A nanobody against a Vibrio DUF413 protein

A glutamate on one of the target's helices faces both a lysine and an aspartate of the starting nanobody, one attracting it and the other sharing its charge. The target is a DUF413 domain-containing protein from Vibrio. All structures and outcomes here are computed predictions, untested by experiment.

Target sequence: MSDIEVRVGQKRFFDNKKFPRGFGKSGDFTLVEADLLTTYGETLNSLQHGELEPENSEEKHFLKVLENPGKAKTKLEKVWLKYHKIAYGRRTFHTLHTMSKQSEDEESDDVVTIDDE

Starting binder: EVQLLESGGGEVQPGGSLRLSCAASGFTIELFAMSWYRQAPGKQREWVSTINPSGNTYYAESVKGRFTISRDNAKNTLYLQMSSLRAEDTAVYYCAKVPPGIRASSVRASDIDYWGQGTLVTVKP

Numbering runs sequentially along each chain, without an antibody scheme. That glutamate is target E67, and its neighbours are K97 and D113 in the binder's CDR3 loop. CDR1 touches target Q48, L66, E67, H84 and Y88, while CDR2 gathers around target H49. Every substitution is in the binder.

What does P to L at position 100, with I to Y at 102, do to binding? In CDR3, P100 rests against target L63, L66 and E67, while I102 grazes target H49 and G50.

Prediction: It greatly weakens binding. No reliable pose emerges, so contacts cannot explain the loss, though either larger side chain might crowd the interface.

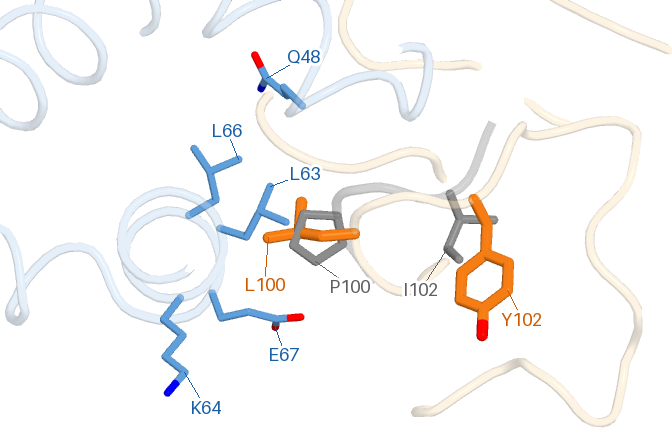
P100L and I102Y overlaid on the earlier pose near target L63, L66 and E67, with old side chains gray, new ones orange and target residues blue. Throughout, dashed lines are the polar contacts of just the one model drawn; the text counts only contacts that most of the models share.

Does P to S at position 53, with S to D at 54, make the association less stable? In CDR2, P53 lies against target Q48 and H49, and S54 hydrogen-bonds to that histidine.

Prediction: Yes, it becomes less stable. S53 now bonds to target H49, while D54 merely touches it. Moving the bond may not repay the loss of proline's packing.

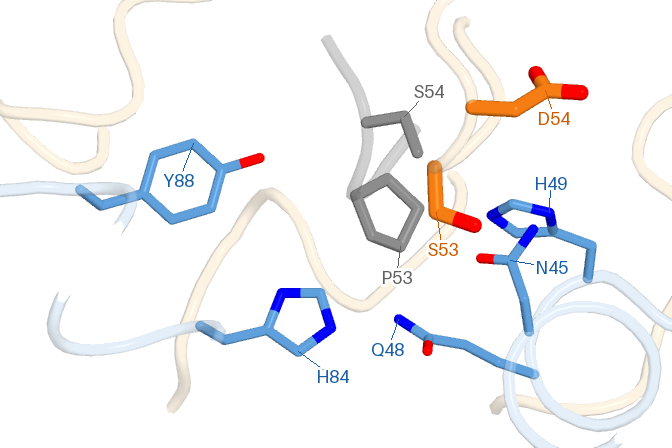
P53S and S54D beside target Q48 and H49.

How does E to M at position 30, with P to A at 100, change binding? E30 in CDR1 leans on target Y88, and P100 on target L63, L66 and E67.

Prediction: It boosts binding, and this design becomes the running best. M30 reaches target H84 as well as Y88. A100 keeps both leucine contacts and adds a backbone hydrogen bond to target E67. Methionine suits aromatic surfaces, and alanine has the backbone NH that proline lacks, so either could contribute.

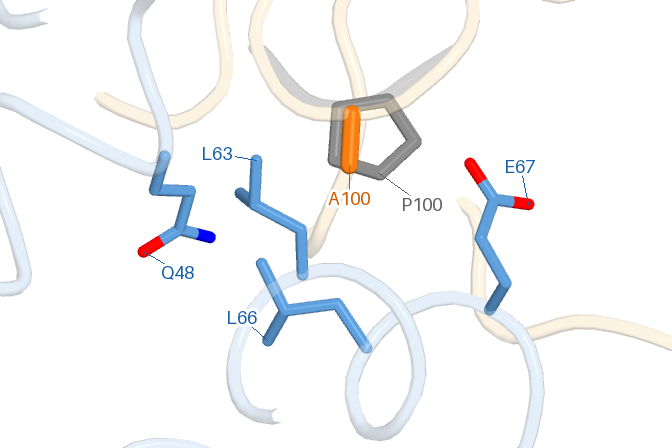
P100A beside target L63, L66 and E67.

Does A to R at position 100, with A to V at 104, reduce binding? A100 holds the contacts just described, and A104, also in CDR3, brushes target H49.

Prediction: Yes, it reduces it sharply, leaving no dependable pose to inspect. Arginine, like leucine, may be too large for position 100, but neither is tested alone.

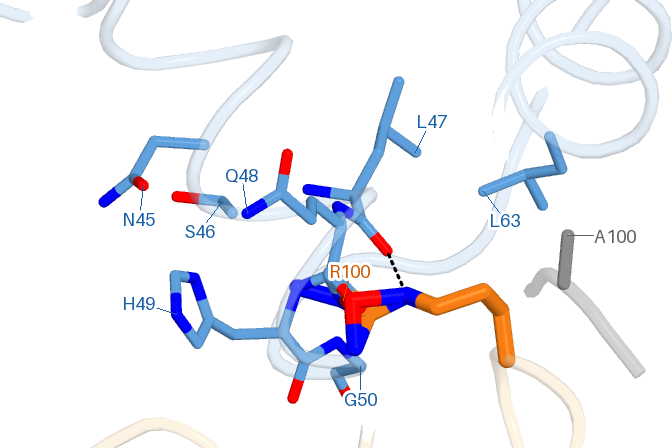
A100R with target Q48, H49, G50 and L63.

What does L to F at position 31, with R to Y at 103, do to binding? L31 in CDR1 touches target H84 and bonds through its backbone to target Q48. R103 in CDR3 lies against target E51.

Prediction: It weakens binding severely. The binder shifts, with F31 against target L66, L81 and H84, and Y103 touching target E51 and bonding backbone to backbone with H49. The rings may fit poorly, or the glutamate may miss its positive partner.

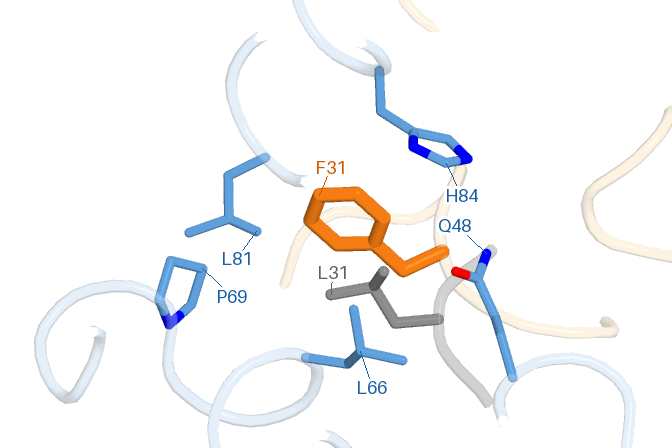
L31F among target L66, L81 and H84.

Does A to S at position 104 destabilize the association? This alanine only skims target H49.

Prediction: Yes, stability falls. The pose moves, yet serine skims the same histidine, so the contacts offer no explanation.

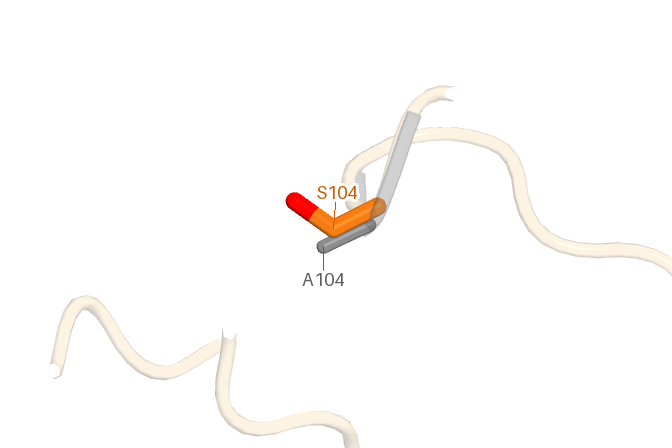
A104S, with no target residue near enough to draw.

How does P to S at position 53, with I to D at 102, change binding? P53 sits against target Q48 and H49, and I102 lightly touches target H49 and G50.

Prediction: It erodes binding badly. S53 hydrogen-bonds to target Q48 and H49, D102 stays peripheral, and binder M30, L31 and R103 gain packing. Losing proline's rigidity or adding a negative charge may outweigh those gains.

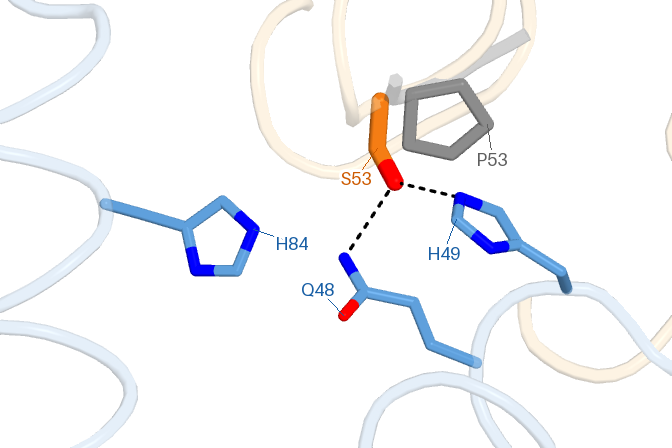
P53S beside target Q48, H49 and H84.

Does G to R at position 55 reduce binding? This CDR2 glycine has no lasting contact with the target.

Prediction: No, binding holds, and the running best is unchanged. In a shifted pose, R55 forms a salt bridge with target D110 but approaches the positive target K18. Attraction and repulsion may roughly cancel.

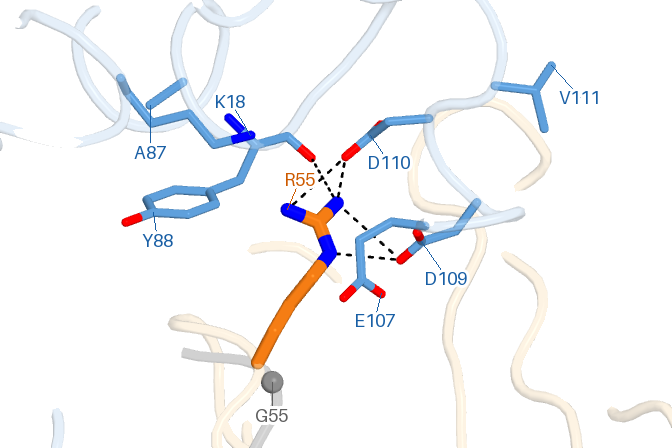
G55R near target K18, Y88 and D110.

What does P to N at position 53 do to binding? The proline ring contacts target Q48 and H49.

Prediction: It weakens binding. The binder moves, with N53 keeping both contacts and hydrogen-bonding to target H49 and H84. Since this substitution stands alone, it suggests that proline's shape or stiffness is worth more here than extra polar bonds.

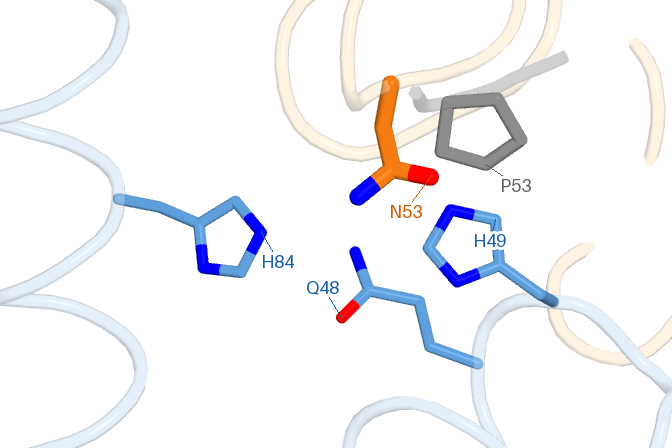
P53N beside target Q48, H49 and H84.

Does F to Y at position 32 make the association less stable? F32 in CDR1 presses against target L66 and E67.

Prediction: Yes, far less stable. Y32 keeps that packing and adds hydrogen bonding to the target backbone there, while the pose changes. Burying the hydroxyl may cost more than its bonds return.

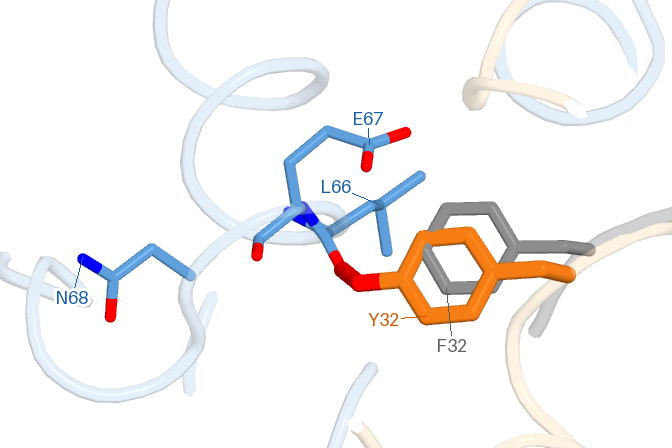
F32Y beside target L66, E67 and N68.

How does P to R at position 99, with A to E at 109, change binding? Both lie in CDR3, where P99 grazes target E67 and A109 makes no consistent contact.

Prediction: It boosts binding, and both substitutions join the running best. R99 still only grazes target E67, and E109 stays clear. As the binder resettles, its L31 gains target L81 and its G101 loses a backbone bond to target Q48. The contacts do not explain the gain or which substitution earns it; altered loop shape is one possibility.

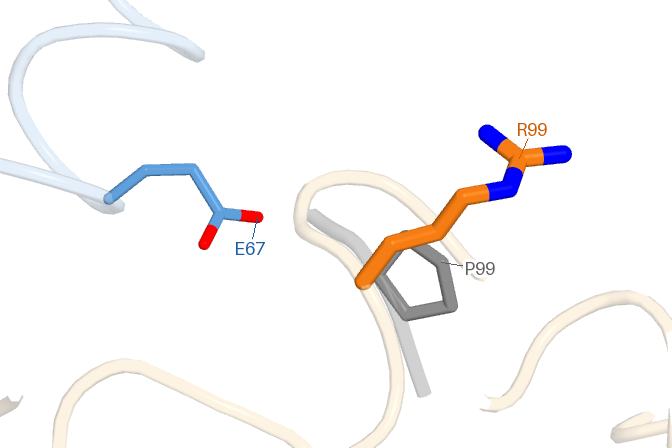
P99R near target E67.

Does F to Y at position 32, with N to I at 56, reduce binding? F32 still lies on target L66 and E67, while N56 in CDR2 just reaches target D116.

Prediction: Yes, drastically, and no trustworthy pose is found. Tyrosine's earlier result makes it the likelier cause, though isoleucine may contribute.

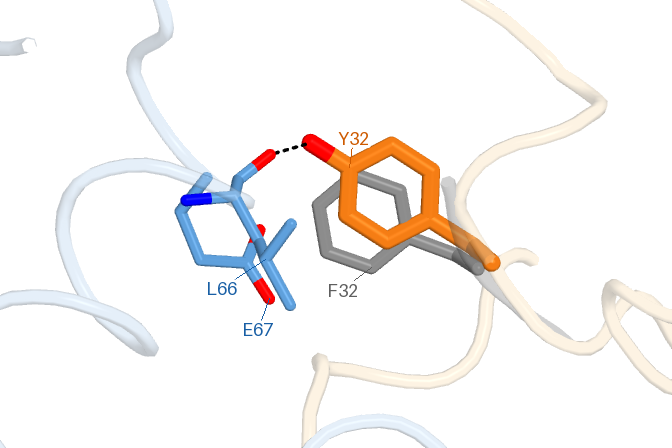
F32Y with target L66 and E67.

What does K to N at position 97 do to binding? This CDR3 lysine forms a salt bridge with target E67.

Prediction: It greatly weakens binding. N97 loses touch with the target, the pose shifts, and binder A100 loses its backbone bond to target E67. New contacts with target G89 and R91 do not compensate, suggesting that the salt bridge anchors the loop.

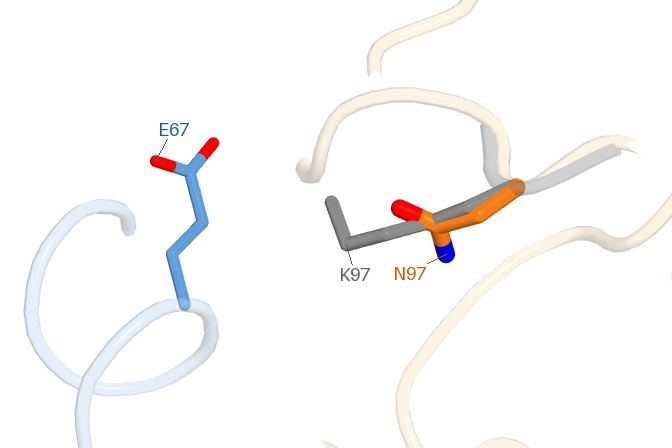
K97N near target E67.

Does F to I at position 32 destabilize the association? The phenyl ring rests on target L66 and E67.

Prediction: No, association becomes more stable, and this design is the new running best. I32 only brushes target L66, but in the adjusted pose binder M30 gains target G89 and binder R103 gains target G50. A smaller nonpolar side chain may let the surrounding loops seat better.

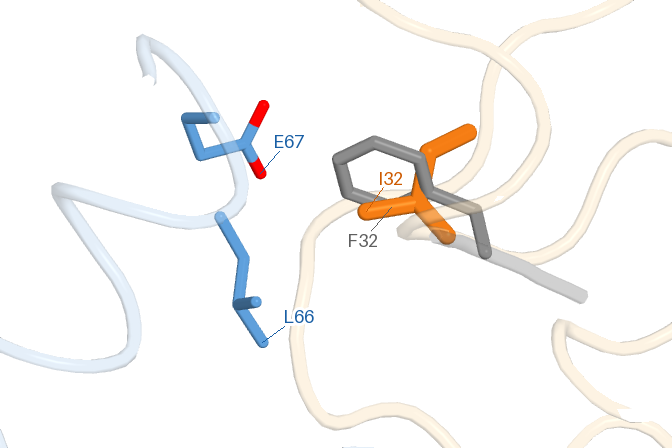
F32I beside target L66 and E67.

How does S to L at position 54 change binding? This CDR2 serine hydrogen-bonds to target H49.

Prediction: It erodes binding. L54 lies against target H49 and Y88 without that bond, and as the pose moves, binder P53 loses target Q48. The added bulk probably disturbs a fit that suits serine.

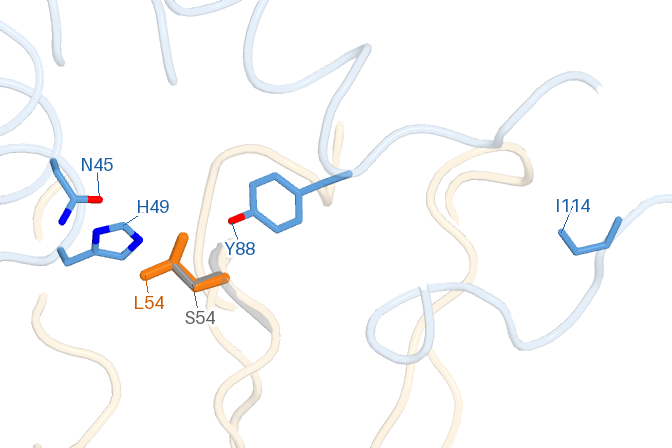
S54L near target H49 and Y88.

The best design overall carries E to M at position 30, F to I at 32, P to R at 99, P to A at 100 and A to E at 109. It is predicted to bind far better than the start, with a confidently modelled interface.

Final binder: EVQLLESGGGEVQPGGSLRLSCAASGFTIMLIAMSWYRQAPGKQREWVSTINPSGNTYYAESVKGRFTISRDNAKNTLYLQMSSLRAEDTAVYYCAKVRAGIRASSVRESDIDYWGQGTLVTVKP

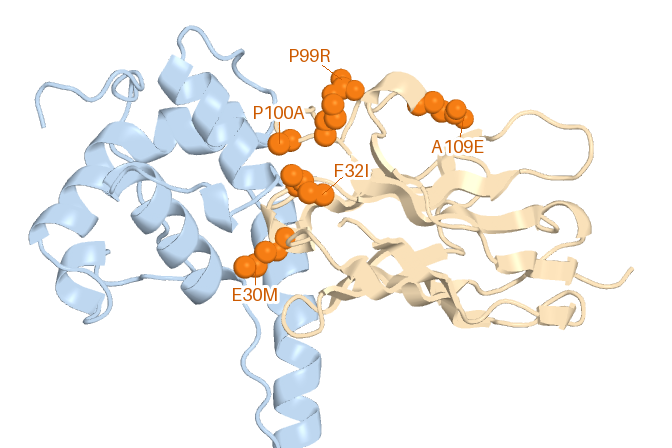
The whole final complex, with the target pale blue, the binder pale orange and substituted side chains as orange spheres.

What, then, does this target want? Around target E67, the predictions favor a salt bridge from binder K97 and a small residue at 100 that offers its backbone NH while touching target L63 and L66. At target Q48 and H49, they favor a rigid proline at binder position 53 and a small hydrogen-bonding serine at 54.

In CDR1 they favor nonpolar side chains without rings: M30 against target H84 and Y88, L31 against target L66, L81 and H84, and isoleucine at 32. The best design also keeps binder R103 paired with target E51. The evidence for binder positions 30, 31, 99, 100, 103 and 109 comes only from paired substitutions, so it is less certain.

The predictions argue against tyrosine at 32, polar replacements at 53, leucine at 54, serine at 104, losing the lysine at 97 and, probably, bulk at 100. They also warn against judging a design by its new hydrogen bonds, since several that gain them are expected to bind less well.